Side-chain variation in a nanobody designed against an archaeal dUTPase

The starting design was a 123-residue nanobody modelled against deoxyuridine 5'-triphosphate nucleotidohydrolase from Methanocaldococcus jannaschii. It sat across a patch of target loops and strands, which it met with both its CDRs and one face of its framework. The structures and binding effects described here, however plausible, were computed and not measured.

Target sequence: IIGANTSKNFFDNLEEEQIQQCGIDLRVWKIFKIEGEGVIDFSNEKRKLPNYIEIFNSEKDEHIKLDRGVYIVKVADYIKIPENVAGFAYPRSSLLRMGATLYSAVHDPGYEGRPEYLMQVFNPITIYKYARIAQIVFVECRDVKGVYEGIYKGR

Starting nanobody: QVQLVESGGGMVQPGGSLRLSCAASGFIFSNSYMHWVRRAPGKGPEWVSTIGVSGSDTYYADSVKGRFTISRDNAKNTLYLQMNSLKPEDTALYYCAKRAPGSFGNGENRFYWGQGTQVTVSS

Predicted structure:
Amino acid sequence: IIGANTSKNFFDNLEEEQIQQCGIDLRVWKIFKIEGEGVIDFSNEKRKLPNYIEIFNSEKDEHIKLDRGVYIVKVADYIKIPENVAGFAYPRSSLLRMGATLYSAVHDPGYEGRPEYLMQVFNPITIYKYARIAQIVFVECRDVKGVYEGIYKGR
Amino acid sequence: QVQLVESGGGMVQPGGSLRLSCAASGFIFSNSYMHWVRRAPGKGPEWVSTIGVSGSDTYYADSVKGRFTISRDNAKNTLYLQMNSLKPEDTALYYCAKRAPGSFGNGENRFYWGQGTQVTVSS
Repeated sequence: IIGANTSKNFFDNLEEEQIQQCGIDLRVWKIFKIEGEGVIDFSNEKRKLPNYIEIFNSEKDEHIKLDRGVYIVKVADYIKIPENVAGFAYPRSSLLRMGATLYSAVHDPGYEGRPEYLMQVFNPITIYKYARIAQIVFVECRDVKGVYEGIYKGR
Repeated sequence: QVQLVESGGGMVQPGGSLRLSCAASGFIFSNSYMHWVRRAPGKGPEWVSTIGVSGSDTYYADSVKGRFTISRDNAKNTLYLQMNSLKPEDTALYYCAKRAPGSFGNGENRFYWGQGTQVTVSS
């Protein structure tokens, strides 16, 4: 694991409380409900995301009470991952002990952006704007596939 | 935004040497793998060399192994290619390149590259 003294440099505008020993705490920005159906296939030719309905925005709202259900959470933190590094996000232990959890995909080498995660709520929870809900840790990747693959396609 | 500016090309005789430079700006240079690609007259692009973020991981096309050395200076945001024992078949327009940032779930393999610097090897 790449320690927080290094991984803090993958972010802009961190608050001190976000910098942990081995990871960086991530702040909630927006929360959505999922509406409609998704389609997933092997080739991504038929891939279709469902609609997201914004129900919370840290720029407009002080807090929200979430009942039992599933939600999409977008974090406020903008991440710039080096091309030899991957990221893995986990729920904060406090979130788990309140009866909610958070699921992330792998953050690929070279990713830049504000990630989105699935949140599953089993017991009602109140979330305040910019709450620290997850912690991301980073690992060095050896032999990243295709570092120069596709270089010709831009001509 | 992203700018890659190559320099150091020129005309040399077979067996000669040149050192190419690429000045980079508009991105975090030390986060990126960097690449050299060349395009010979009338041919498509050919990958030449790649260097990892710290500069310790280097990769070369078989046609240049042992003759070319890729390096970087992360403090100066500069990529280099030392070309020794040059041959007429090394004549090409040489580009420095970087992969465009990935987006969540996109998987796109786009590259930025500069305008190139001409290397001509002839007697």

Residues are numbered sequentially along each chain, without an antibody scheme. The binder's N31, Y33 and V53 lay against the target loop from P82 to N84, while CDR3 positions 101 to 104 ran beside the target strand from G110 to E112. The target's C-terminal tail, from G146 to R155, rested on a broad binder surface that included H35, V37, W47, R99 and F111.

The first round combined Y to K at position 33 with R to F at position 99, and the pair was predicted to weaken binding greatly. In CDR1, Y33 had lain against target E83, N84 and V147, while R99 in CDR3 had hydrogen-bonded to the target backbone at G146 and V147. The variant could not be placed reliably. Lysine lacks a flat packing surface and a phenylalanine side chain cannot donate those bonds, so either swap may have contributed.

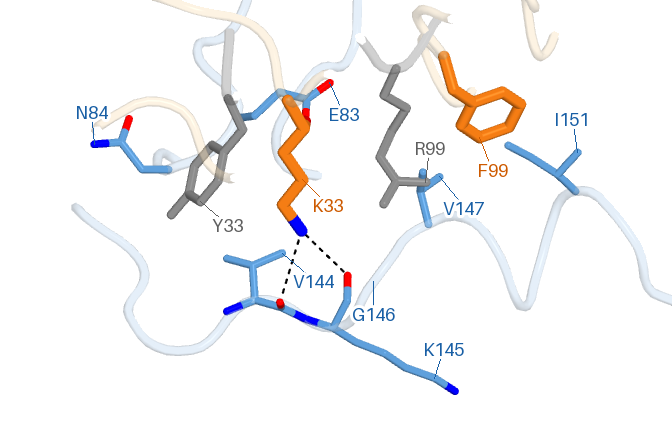
Y to K at position 33 and R to F at position 99, with target E83, N84, G146 and V147; old side chains are gray, new ones orange and target residues blue. In every panel, a dashed line is a polar contact in that particular model; the text goes by what most predictions agree on, which may be fewer bonds.

The second round paired N to W at position 31 with Y to W at position 33, and was predicted to be neutral. Both CDR1 residues left the target loop around E83 as the nanobody adopted a different pose. Binder W31 now met target residues N13 to E16, and W33 lay among target F11, D12 and Y78 to K80. A similar ranking thus concealed a different interface, and the starting design remained the running best.

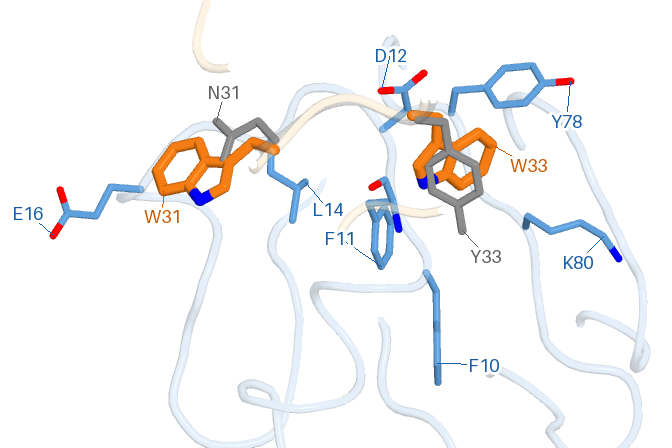
N to W at position 31 and Y to W at position 33, with target F11, D12, L14 and Y78 and the old binder laid onto the new pose.

In the third round, T to Y at position 50 ranked far worse than the running best. This CDR2 threonine had only grazed target V147 and Y148, and with tyrosine no dependable pose emerged. There may have been too little room for a ring beside the target's tail.

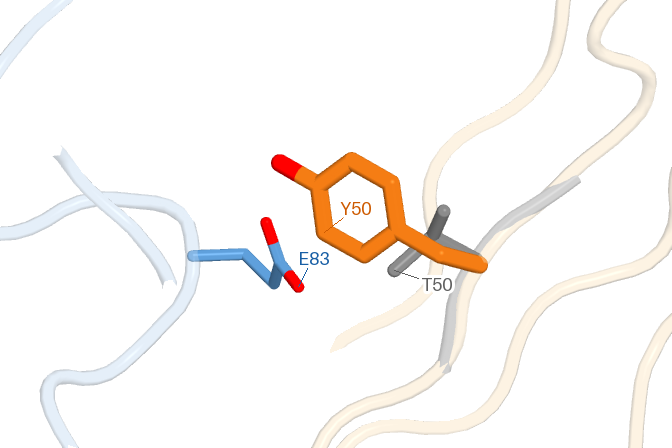
T to Y at position 50, with target E83 and the old binder superimposed on the new pose.

The fourth round, F to E at position 104 in CDR3, was predicted to be deleterious. The phenylalanine had rested against target Y111, whereas the glutamate hydrogen-bonded to the backbone of target A105 and V106. The pose shifted, bringing binder H35 and T50 onto target V147 but separating H35 from target Y148 and I151, and binder V37 from I151. The new bonds apparently did not repay the lost hydrophobic packing.

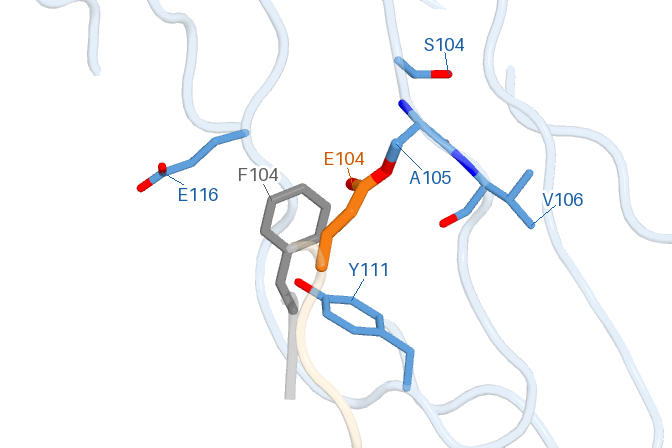
F to E at position 104, with target A105, V106 and Y111.

Swapping N to G at position 109 in the fifth round gave a design far inferior by the score. The CDR3 asparagine had made only glancing contact with target E149 and G150, and the variant had no trustworthy placement. So little contact does not explain the loss, although glycine may have made the loop too flexible to hold its shape.

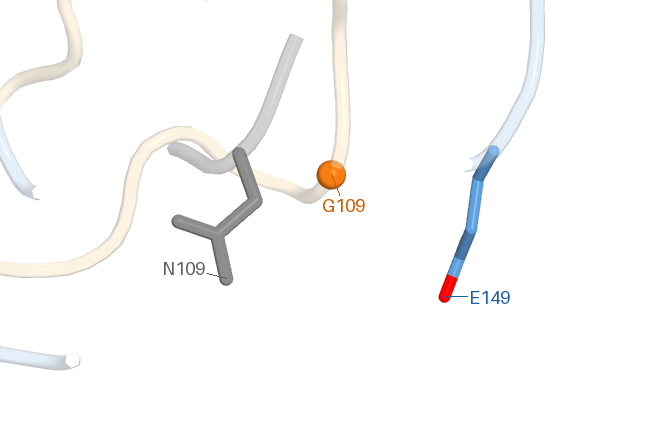
N to G at position 109, with target E149 and the old binder overlaid on the new pose.

The sixth round, T to F at position 50, was predicted to weaken binding sharply. Where threonine had skimmed target V147 and Y148, phenylalanine left the pose uncertain. Since the result was the same with or without tyrosine's hydroxyl, aromatic bulk was the likelier cause, though the loss of threonine itself may also have mattered.

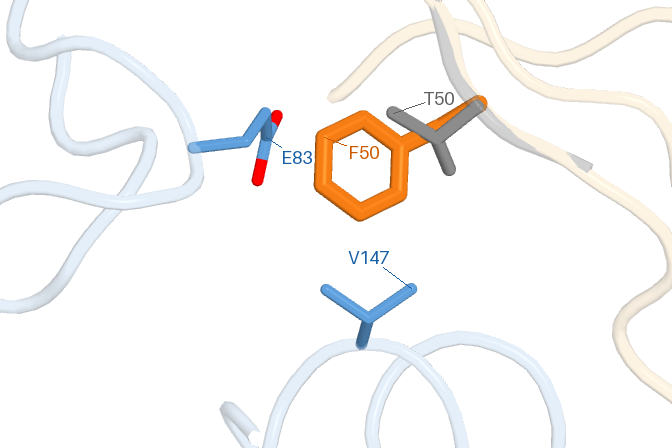
T to F at position 50, with target E83 and V147 and the old binder laid onto the new pose.

In the seventh round, G to Y at position 105 was predicted to strengthen binding. The CDR3 glycine had formed a backbone hydrogen bond to target R47, whereas tyrosine leaned against the target strand at E116. Elsewhere, the backbone of binder F111 gained a hydrogen bond to target R155. The added packing and the new bond to the tail may both have helped in this setting, and the variant became the running best.

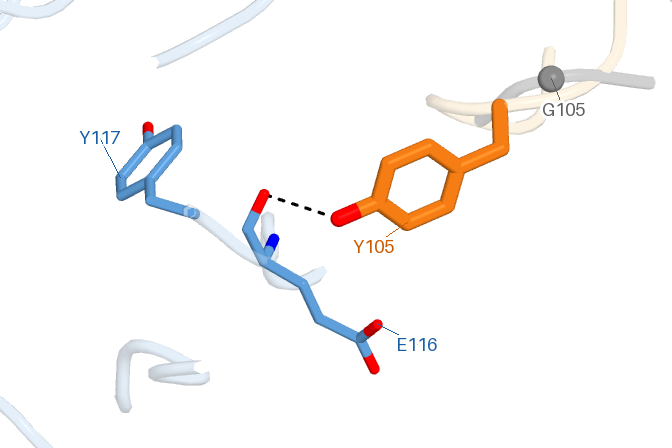
G to Y at position 105, with target E116 and Y117.

The eighth round, Y to W at position 112 near the end of CDR3, ranked worse. Tyrosine had brushed target R155, but tryptophan kept no consistent contact. The bond from binder F111 to R155 disappeared, as did the packing of binder W47 against target Y152, and binder R39 came close to the similarly charged R155. The larger ring probably unsettled the tail indirectly, and the swap was discarded.

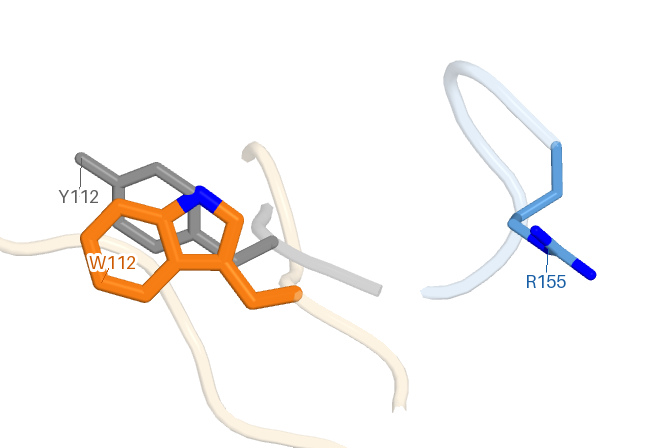
Y to W at position 112, with target R155.

With N to H at position 31, the ninth round was slightly superior by the score. Histidine preserved the asparagine's contact with target P82 and its main-chain hydrogen bond with target E83, and also reached target K80. The compact ring seems to have extended CDR1 packing a little without disturbing it. This swap was carried forward alongside binder Y105.

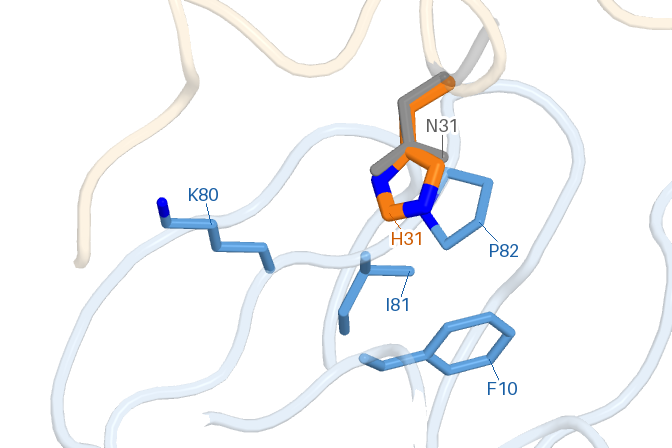
N to H at position 31, with target F10, K80, I81 and P82.

The tenth round joined G to K at position 102 with G to Y at position 107, and was predicted to be beneficial. Binder K102 retained the main-chain hydrogen bonds with target G110 and E112 and added packing against G110. Binder Y107 rested on target R47, where glycine had had no lasting partner, and binder R99 gained a salt bridge with target E83. Replacing two glycines may also have stiffened CDR3. Neither swap could be credited alone, and both entered the running best.

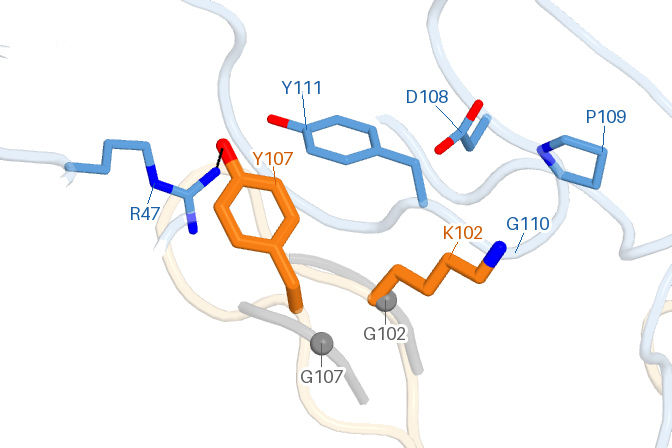
G to K at position 102 and G to Y at position 107, with target R47, D108 and G110.

In the eleventh round, R to Y at position 99 together with Y to N at position 105 ranked far worse. Binder Y99 touched target V147 but lacked the arginine's salt bridge to target E83 and its bonds to the tail backbone. Binder Y105 had by now been contacting target L49 and hydrogen-bonding to target E116, whereas asparagine held no stable contact. Despite some gains elsewhere, binder H35 again lost target Y148 and I151. Removing an arginine that linked two target loops was a plausible cause, but the paired swap could not establish it.

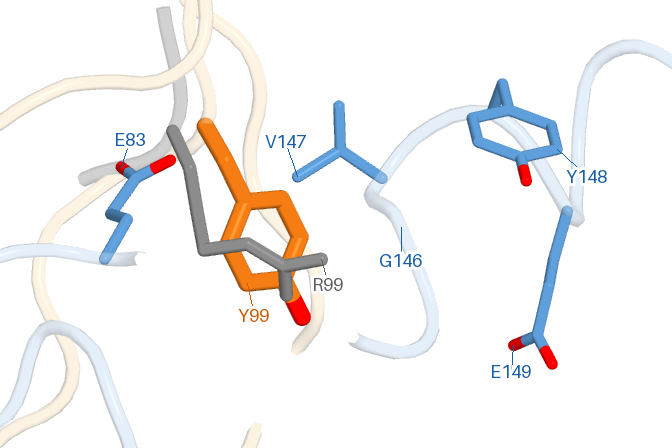
R to Y at position 99, with target E83, G146, V147 and Y148.

The twelfth round, V to L at position 53 in CDR2, was about level with the running best by the score. Leucine kept the valine's contact with target N84 and extended to target P82. However, binder R99 lost its salt bridge and binder F104 parted from target Y111. These changes may have cancelled out, and valine was retained.

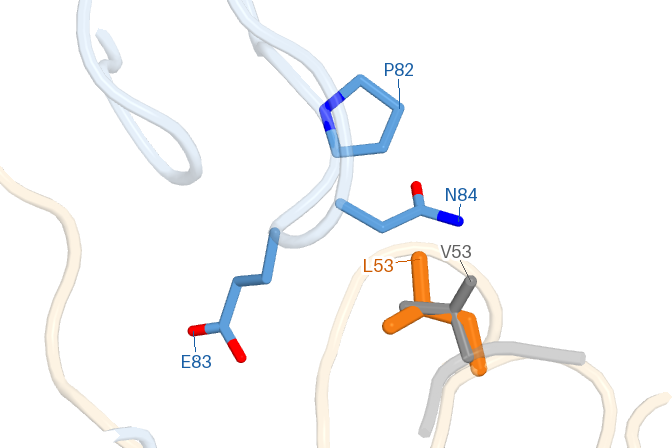
V to L at position 53, with target P82, E83 and N84.

The thirteenth round, V to Y at position 53, was predicted to be strongly deleterious. Tyrosine touched target N84 just as valine had, so the local contact did not explain the result. Farther away, binder H31 gained target F10, but binder D57 approached the similarly charged target E140, binder F104 left target Y111, and binder Y105 lost its hydrogen bond to target E116. Accommodating the ring may have strained the wider interface more than leucine did.

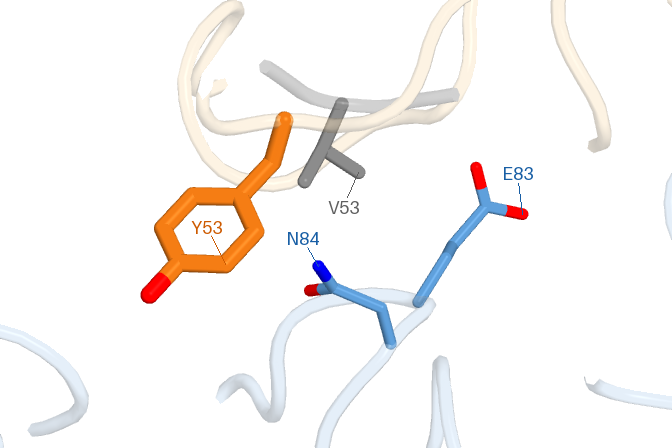
V to Y at position 53, with target E83 and N84.

In the fourteenth round, Y to G at position 105 was predicted to be neutral. The restored glycine gave up target L49 and E116 and recovered its backbone bond to target R47. Binder F104 lost target Y111, but binder K102 formed a salt bridge with target D108, and binder R99 added contacts with target E83 and P109. The earlier advantage of tyrosine therefore seemed to depend on context, perhaps because residues introduced since then could compensate. The running best kept its tyrosine.

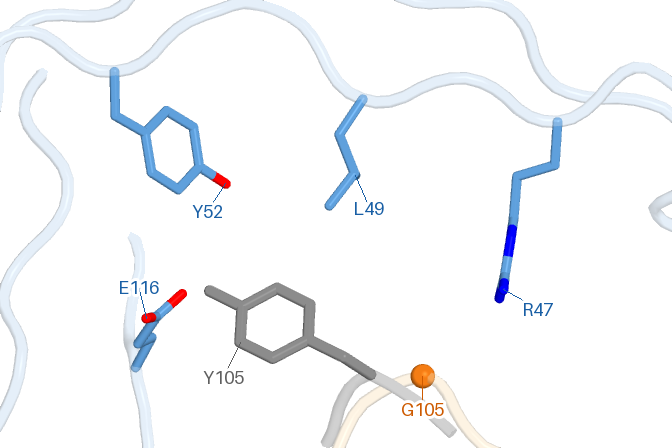
Y to G at position 105, with target R47, L49, Y52 and E116.

The fifteenth round, Y to V at position 107, ranked about the same as the running best and was not adopted. Valine lost the contact with target R47 and found no replacement, and binder F104 again left target Y111. Meanwhile, binder H31, R99 and K102 gained contacts with target F10, V147 and D108, respectively. The ring was apparently dispensable, although this did not show whether glycine would have served equally well.

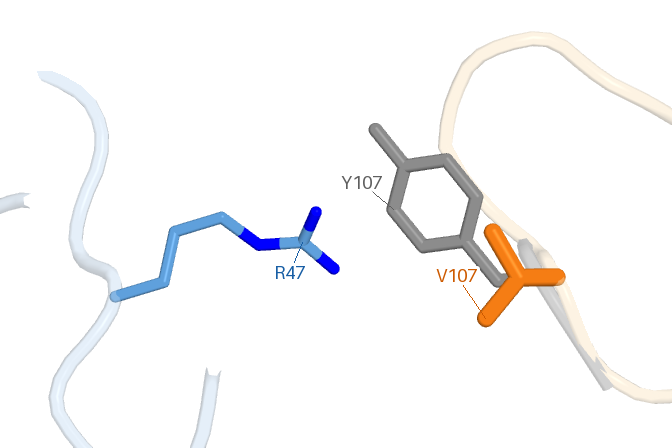
Y to V at position 107, with target R47.

The best design overall was that of the tenth round, which carried N to H at position 31, G to K at position 102, and G to Y at positions 105 and 107. It ranked far better than the start, and its interface was predicted with moderate confidence.

Final nanobody: QVQLVESGGGMVQPGGSLRLSCAASGFIFSHSYMHWVRRAPGKGPEWVSTIGVSGSDTYYADSVKGRFTISRDNAKNTLYLQMNSLKPEDTALYYCAKRAPKSFYNYENRFYWGQGTQVTVSS

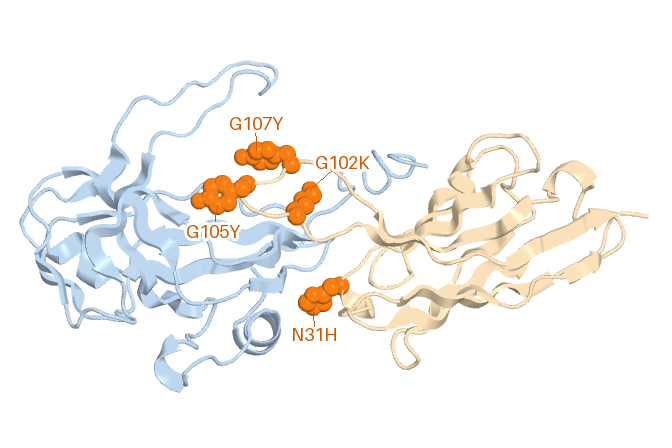
The final complex, with the target pale blue, the binder pale orange and the side chains that differ from the start as orange spheres.

Taken together, the predictions favored a binder that cradled target Y148, I151 and Y152 with aromatic and hydrophobic side chains, supplied here by H35, V37, W47 and F111. They also favored keeping binder Y33 and R99, which spanned the tail and the target's E83 loop, although neither was changed alone. Along the target strand from G110 to E112, the preferred arrangement was main-chain pairing at binder position 102, with phenylalanine rather than glutamate at 104. Histidine at binder position 31 helped slightly, and lysine at 102 helped as part of a pair, while the tyrosines at 105 and 107 could each be replaced in the final design at little predicted cost.

The predictions disfavored aromatic rings at binder position 50 and tyrosine at 53, where threonine and an aliphatic residue, respectively, suited the site. Glycine at 109 and tryptophan at 112 were also best avoided. The binder residues at 50, 109 and 112 had scarcely met the target, so light contact was no assurance that a position was free to change.